The target was a glycerophosphoryl diester phosphodiesterase from Bacteroidota, or possibly one domain of it.

Target sequence: MKRNLLAILLLFTGVCSAQQKGRTASAIMQHFLHPDGKYVLVAAHRGDWRNAPENSIHALQLCIQMGVDIMETDVRKTKDGVLVLMHDDRIDRTTSGKGLVKELTWDSLQHVTLRQGHGGPTEEHIPTFEAFMQAVKGKPILINLDKGWDIIPEMYAILKKTGTVEQALFKGNLPLAQLRQQFGNVMDSIHYMPMVHPSDYSADKTGAERPDSLIAGFYDHYRPAGFELVFDKEQSPVITEALPAVARHHTTVWLNSLWPSQCAGHDDEKAMINANANWGWLIKAGANTIQTDRPQELLAYLRASKMHD

The site was built largely from loops, with basic and aromatic side chains among them, and bordered by short helical stretches. The binder was a 65-residue minibinder.

Starting design: MEKKYDLNNPKDKDYVEYVYEKLAEIFKKMYENGDLDTEEGQATLEEAEEYSSLAFDILERLVVV

Predicted structure:
């Protein structure tokens, strides 16, 4: 009797422990690379910036605690070659300092502090890309890398050094042939997500820059992780033509709910009033991943709708 | 608790001035570039949306004497 009760208790605690530990970066990547049409991933734009400085390790820690799947962040290079997290080309908006990142040294940047999401002062500092990825290593989160589109080999070297290559998602707007010419075999060692914007349909875009050729070129000659699709109107060819073309390949469709021009007006602030009409609309249109400035509220909506754990 | 902007505080003043000066610069670019269907036009529109949101946030939290 006592041995059977102890075995039952051990089995029960083991099952509860396994359920609580089920979340891994590898499992998130599997959802990203192989969407099932039911599970929707949340990408936090610059992290949880409403509660911590944007692009900070603190914003990352809040994302991990919350159960955010992906933190999007921005990578720039200092005058002396150090990779740092910063969205703007200048530090003025988000720090106590002033100046262009490319004209400042890492030593000088160590003296400034980050502003919180509404501009107030903090005691936090700009992360280097290396320090940030050290904090990411082994955590149940992926990182989507923006702004560093011309420094992919430098970012890859840091990802290798920190052991985080499989936790990173690169992106950009160049055709595959240009990426291979510029970055060579590094492209075969990373997860890369191309983008389509409404401007890619404009008359000044030619050849492989046009969406049909861009999409076909990537799927025929590469394994893109998915596509990020930006659309200003419900009738945009990005929705009516590019999205169906991407969806047929069964990789992630990444949509954004940040601002009206990215999502045909189905943005986060409208979703705060009516989630079904906005985040639900994006999901029905085909989103497998949504980038948001409201990660806590989007997660709550998805969980209530049984589209996220 | 909730952030309030006080223009007598030099750090608040610097932030507010930066946001509104940047927004004015963006609107000037939009006025000079009327074609929003281009890559440059869409990038400028995205900047305008972000800085308009920041400027609106400032107005809602501005300390009025």
């Amino acid at each position: 009797m006592k041995r059977n009760l102890l075995a039952i208790l051990l089995l029960f605690t083991g099952v509860c422990s396994a359920q609580q530990k089920g979340r891994t970066a590898s499992a998130i990547m599997q959802h990203f690379l192989h969407p099932d049409g039911k599970y929707v991933l949340v990408a936090a734009h610059r992290g949880d910036w409403r509660n911590a400085p944007e692009n900070s390790i603190h914003a990352l820690q809040l994302c991990i605690q919350m159960g955010v799947d992906i933190m999007e962040t921005d990578v720039r290079k200092t005058k002396d070659g150090v990779l740092v997290l910063m969205h703007d080309d200048r530090i003025d908006r988000t720090t106590s300092g002033k100046g262009l990142v490319k004209e400042l040294t890492w030593d000088s940047l160590q003296h400034v502090t980050l502003r919180q999401g509404h501009g107030g002062p903090t005691e936090e500092h700009i992360p280097t890309f290396e320090a940030f990825m050290q904090a990411v290593k082994g955590k149940p989160i992926l990182i989507n890398l923006d702004k560093g589109w011309d420094i992919i080999p430098e970012m890859y070297a840091i990802l290798k050094k920190t052991g985080t290559v499989e936790q990173a998602l690169f992106k950009g707007n160049l055709p595959l042939a240009q990426l291979r010419q510029q970055f060579g075999n590094v492209m075969d060692s990373i997860h890369y997500m191309p983008m389509v914007h409404p401007s890619d349909y404009s008359a000044d875009k030619t050849g492989a820059e046009r969406p049909d050729s861009l999409i076909a070129g990537f799927y025929d000659h590469y394994r893109p992780a998915g596509f990020e699709l930006v659309f200003d109107k419900e009738q945009s060819p990005v929705i009516t033509e590019a999205l169906p073309a991407v969806a047929r390949h069964h990789t992630t469709v990444w949509l954004n709910s940040l601002w009206p021009s990215q999502c045909a007006g189905h943005d986060d602030e409208k979703a705060m009033i009516n989630a079904n009409a906005n985040w639900g609309w994006l999901i029905k249109a085909g989103a497998n991943t949504i980038q948001t400035d409201r990660p806590q509220e989007l997660l709550a909506y998805l969980r209530a709708s049984k589209m996220h754990d | 608790m909730e952030k309030k902007y006080d223009l007598n505080n030099p750090k608040d003043k610097d932030y507010v001035e930066y946001v509104y000066e940047k927004l004015a610069e963006i609107f000037k670019k939009m006025y000079e570039n009327g074609d929003l269907d281009t890559e440059e036009g869409q990038a400028t529109l995205e900047e305008a949306e972000e800085y308009s949101s920041l400027a609106f946030d400032i107005l809602e939290r501005l300390v009025v004497v």

At the start, the binder's N-terminal loop and first helix lay against the target's D92, R93, R115, H118 and G119. Its second helix ran from the target's K205, P198 and S199, past W259 and S261, to R46, R93 and H118. All structures and binding outcomes here were computed, with no experimental measurements behind them. Each candidate was compared with its parent, the best design up to that point.

## Candidate 1: Q42N

The Q42N variant was predicted to bind more weakly than the parent. In the binder's second helix, Q42 had rested against the target's P198 and S199. Asparagine keeps the amide but is one carbon shorter, so it may have lacked the reach. No reliable pose emerged to check this.

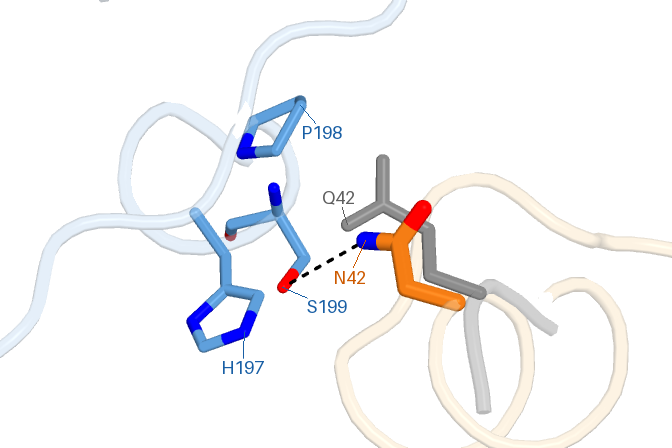
Q42N beside the target's H197, P198 and S199, with the old side chain in gray, the new one in orange and target residues in blue. Only one of the repeated predictions is pictured each time, with dashes for its possible hydrogen bonds; a bond that most other predictions lack is treated as absent in the text.

## Candidate 2: E49R

For E49R, the call was a large drop in predicted binding. E49, farther along the same helix, had lain against the target's W259 and S261 and hydrogen-bonded to S261, including its backbone. Arginine is longer, oppositely charged and a poor acceptor, which probably ruled out those bonds. The variant could not be placed with confidence.

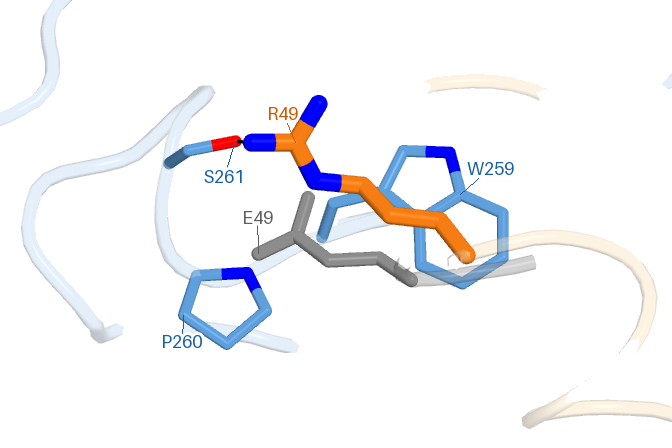
E49R with the target's W259, P260 and S261.

## Candidate 3: K3Y

With K3Y, the binder was expected to bind more tightly. In the N-terminal loop, K3 had leaned on the target's H118, whereas the tyrosine settled over G120 and P121. Exposed glycine backbone and a proline ring make a good surface for an aromatic side chain, which plausibly explained the gain. This candidate became the parent.

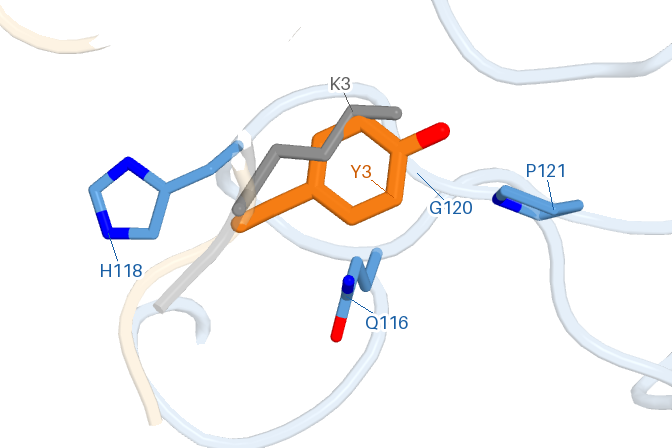
K3Y with the target's Q116, H118, G120 and P121.

## Candidate 4: E49H

Against the new parent, E49H came out far weaker in the prediction. It removed the same glutamate that bonded to the target's S261, and again the pose was uncertain. With both histidine and arginine faring badly, the loss of the carboxylate seemed a likelier cause than arginine's charge alone.

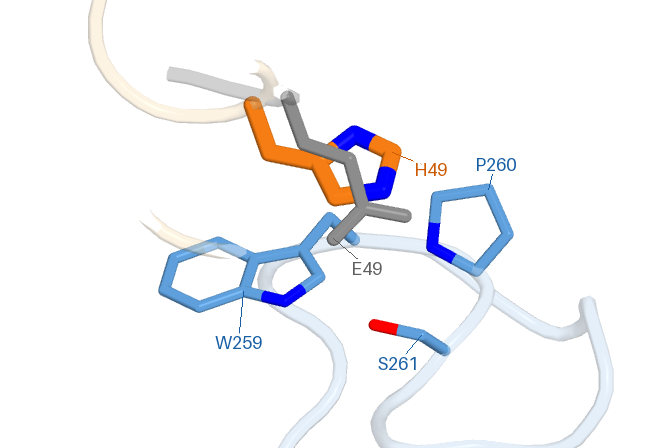
E49H with the target's W259, P260 and S261.

## Candidate 5: Q42N

Predicted binding fell sharply when Q42N was tried on the parent carrying Y3. Glutamine had packed against the target's P198, while asparagine only grazed H197, P198 and S199. This supported the idea that the position needed the longer side chain.

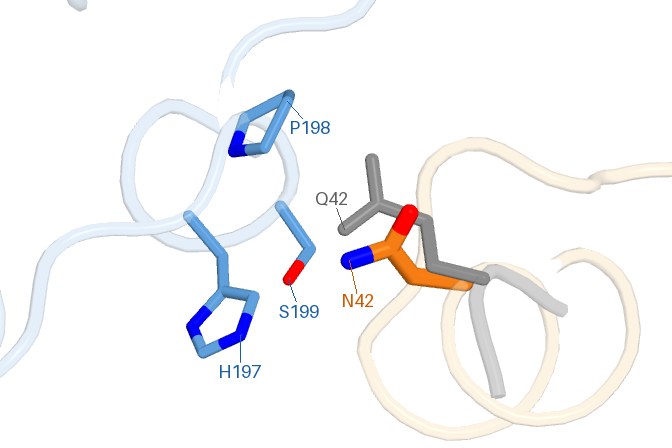
Q42N with the target's H197, P198 and S199.

## Candidate 6: E39D

With E39D, the binder was expected to bind about as tightly as before. At the start of the second helix, aspartate kept glutamate's salt bridge to the target's K205. It added a hydrogen bond to S199 but also came near the negatively charged D200, and these effects may have cancelled. The parent kept E39.

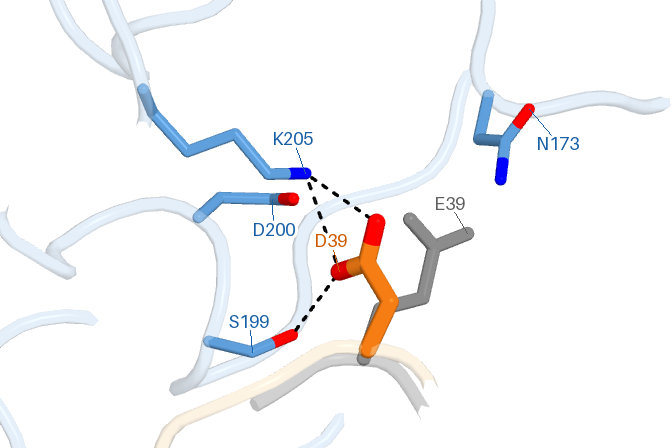
E39D with the target's N173, S199, D200 and K205.

## Candidate 7: K11R/Y51F

The K11R/Y51F variant was predicted to bind far more weakly and had no dependable pose. K11, in the first helix, had only brushed the target's R115, and Y51, in the second, had packed against R93. A bulkier cation beside R115 or the loss of the tyrosine hydroxyl could have been responsible, but neither mutation was tested alone.

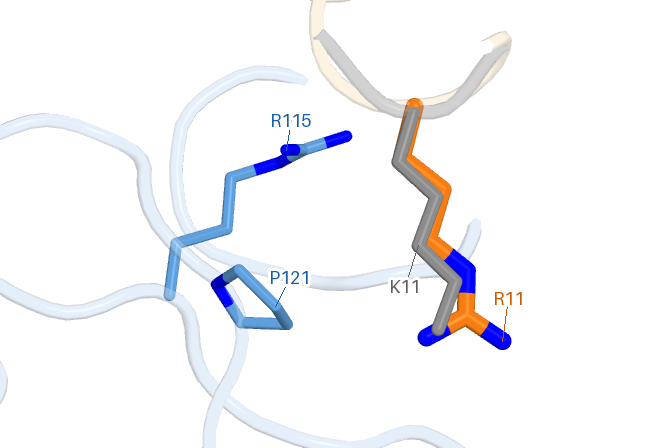
K11R with the target's R115 and P121, the variant laid onto the parent's pose.

## Candidate 8: L45E

For L45E, predicted binding went down. The leucine in the second helix had packed against the target's S261, but glutamate hardly reached it, and the binder adopted a different pose. A charged group was probably a poor substitute for nonpolar packing here.

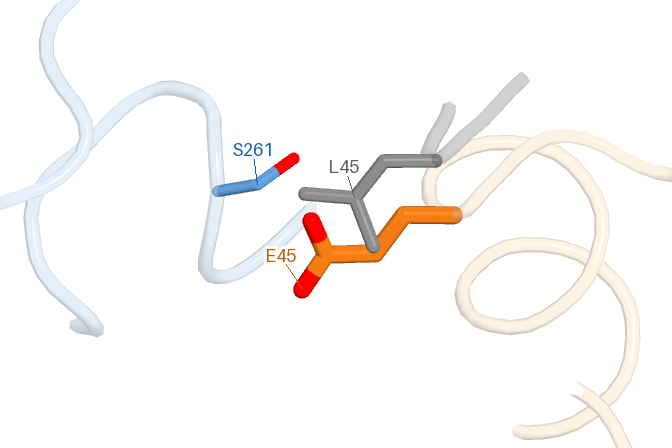
L45E with the target's S261.

## Candidate 9: E50D/S53Y

With E50D/S53Y, tighter binding was expected. The binder's E50 had formed a salt bridge with the target's R46 and touched W259. The shorter aspartate paired with both R46 and R93, although it sat near the acidic D88. A turn along the helix, S53 had made no lasting contact, while tyrosine lay against the target's W49 and hydrogen-bonded to its R50.

The pose also shifted, bringing the binder's E46 to the target's R46 and H87. In exchange, the binder's Y18 left R93, L45 left S261, and E49 lost a hydrogen bond to S261. Better charge pairing and new aromatic packing could both have helped, and the credit could not be divided. Both mutations were carried forward.

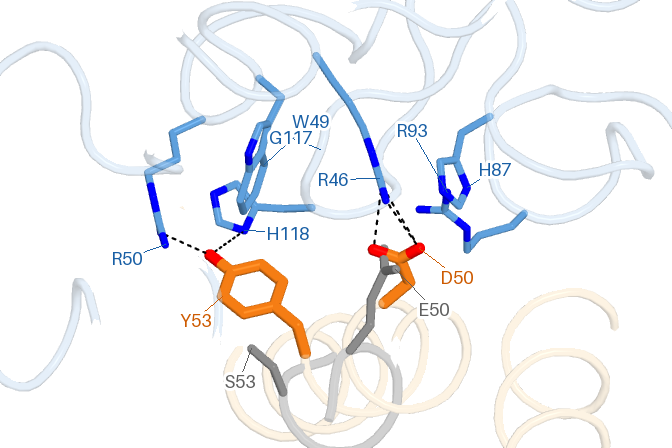
E50D/S53Y with the target's R46, W49, R50, H87, R93, G117 and H118.

## Candidate 10: Y51Q

Y51Q was predicted to bind more weakly than its parent. Tyrosine had packed against the target's R93, which glutamine scarcely met. The binder's Y15 also lost R93, though Y18 regained it and D37 made a backbone bond to the target's S199. A broad ring probably supported the arginine better than a flexible amide did.

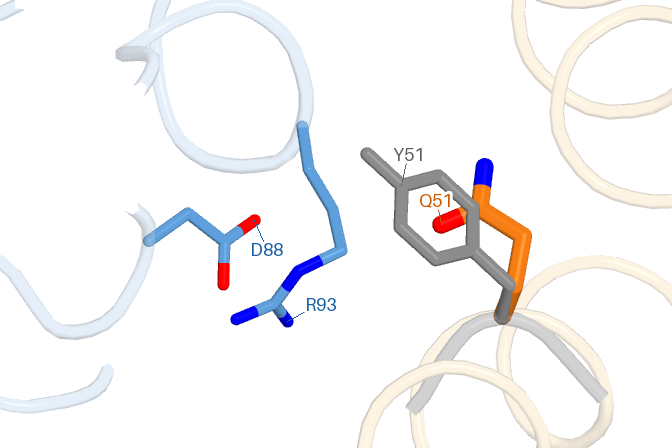
Y51Q with the target's D88 and R93.

## Candidate 11: Y18H

The call for Y18H was essentially no change in predicted binding. Both rings packed against the target's D92 from the first helix, suggesting that this contact did not require tyrosine. The parent kept Y18.

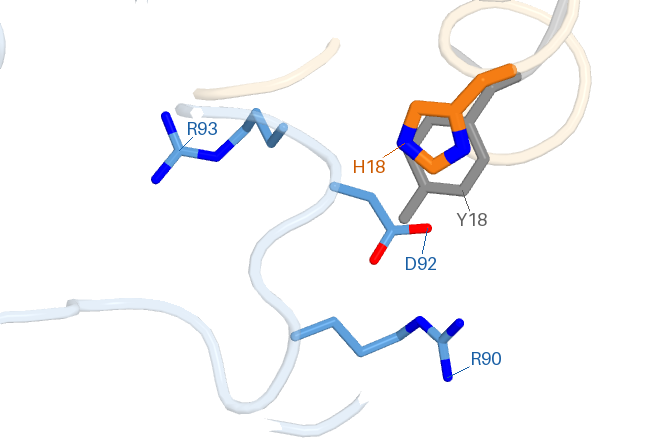
Y18H with the target's R90, D92 and R93.

## Candidate 12: D37N

With D37N, the binder was expected to hold on more tightly. In the loop between the helices, D37 had bonded through its backbone to the target's S199, but its charge lay close to the target's D232. Asparagine hydrogen-bonded to D232, packed against it and P198, and added a backbone-to-backbone bond with S199. Turning a repulsion into a hydrogen bond at nearly the same size was the likely benefit.

Nearby, the binder's L36 and T38 reached the target's S261 and S199, and E39 traded N173 for H197, while farther away Y15 lost G119. N37 was retained.

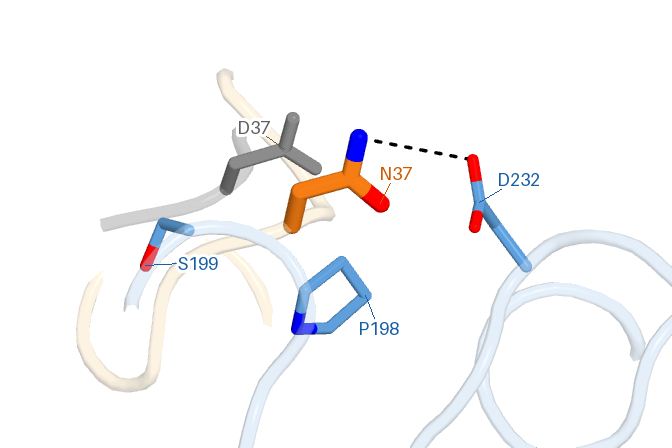
D37N with the target's P198, S199 and D232.

## Candidate 13: D57A

The D57A variant was predicted to bind more tightly. Late in the second helix, both aspartate and alanine packed against the target's H118. The binder's L54 now joined that contact, and Y5 and Y15 engaged the target's G119, although L36 lost S261. Removing a charge that was costly to bury may have let the binder settle against this loop. This candidate became the parent.

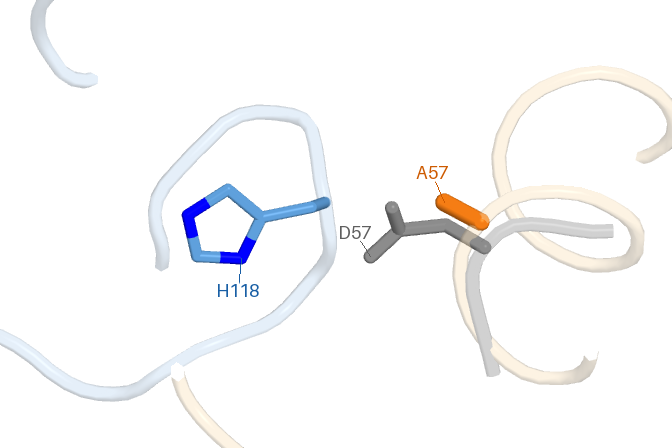
D57A with the target's H118.

## Candidate 14: D50Q

For D50Q, predicted binding dropped. The salt bridges to the target's R46 and R93 gave way to a hydrogen bond with R46, and the binder's N37 and T38 lost contacts around P198 and S199. New bonds from Y5 to the target's G120 and from D14 to its K98 did not compensate. Pairing with the arginines apparently mattered more than escaping the target's D88.

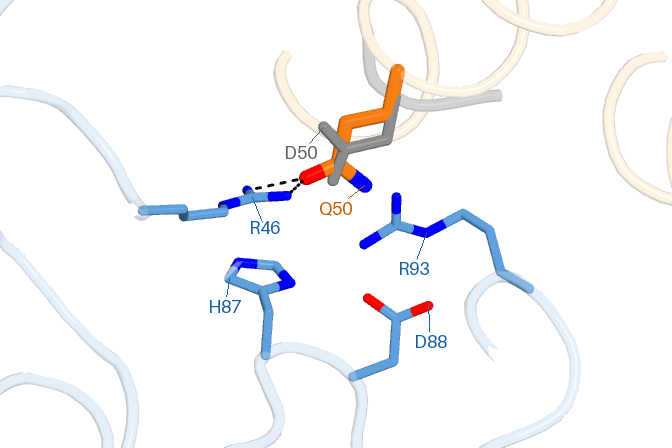
D50Q with the target's R46, H87, D88 and R93.

## Candidate 15: A57N

With A57N, the binder was expected to bind about equally well. Asparagine still packed against the target's H118. The binder's L36 recovered S261, while Y15 lost G119 and L54 lost R93. Since asparagine is close to aspartate in size, the earlier gain from alanine probably came from neutrality more than smallness. A57 stayed.

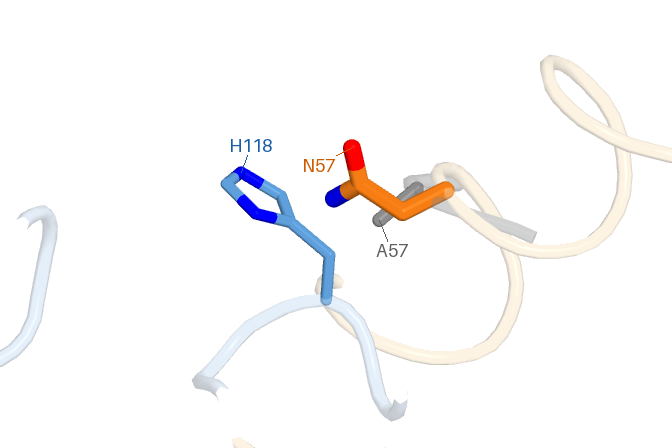
A57N with the target's H118.

## Candidate 16: Y18E/Y51R

Y18E/Y51R was far weaker than the parent in the prediction. The tyrosines had packed against the target's D92 and R93 respectively, but neither replacement kept a steady contact, and the pose changed. Each mutation put a like charge where a ring had met a charged target residue, so repulsion and lost packing were both plausible. Their separate effects remained unknown.

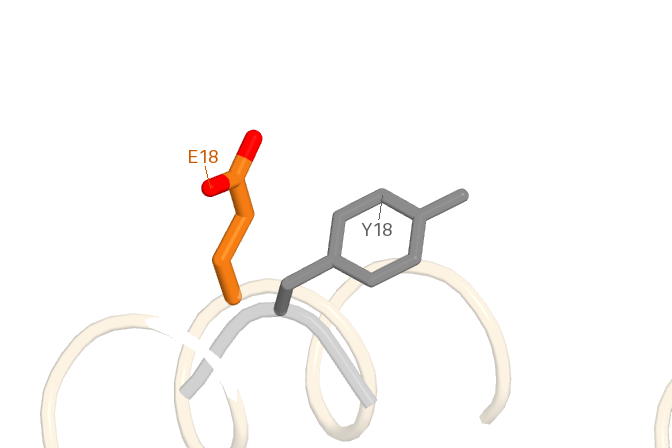
Y18E with the old binder laid onto the new pose and no target residue close enough to be drawn.

## The resulting design

The best design was candidate 13, carrying K3Y/D37N/E50D/S53Y/D57A. It was predicted to bind far better than the start, with a confidently modelled interface.

Final design: MEYKYDLNNPKDKDYVEYVYEKLAEIFKKMYENGDLNTEEGQATLEEAEDYSYLAFAILERLVVV

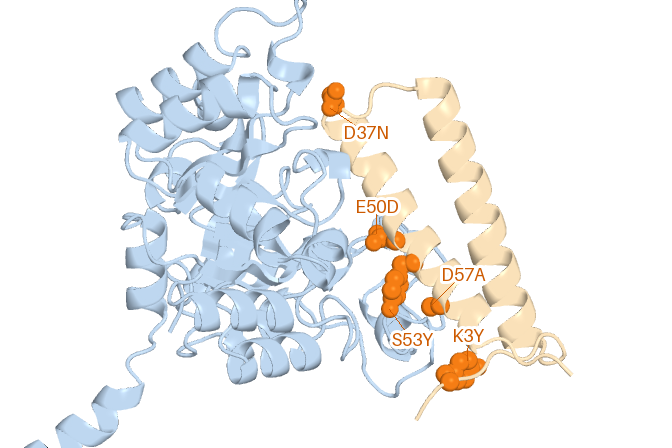
The whole final complex, with the target in pale blue, the binder in pale orange and side chains that differ from the start as orange spheres.

## What the target wanted

At the centre, the predictions favored acidic binder residues facing basic target ones: D50 against R46 and R93, and E46 against R46 and K147, with hydrogen bonds to H45 and H87. They favored aromatic rings around these, with the binder's Y3 on G120 and P121 and its Y15 and Y51 on R93. Y53 lay on the target's W49, though its benefit was seen only together with D50.

Neutral side chains were preferred at two binder positions: asparagine at 37, donating a hydrogen bond to the target's D232, and alanine or asparagine at 57, against H118. The binder's Q42, L45 and E49, all of which ended up beside the target's W259, were best left alone. Position 18 tolerated histidine, and position 39 tolerated aspartate.

The predictions argued against shortening the binder's Q42, charging L45, putting arginine or histidine at 49, neutralizing D50, or placing an acid next to the target's D232. Every candidate that replaced Y51 also fared worse, although only Y51Q tested that position alone.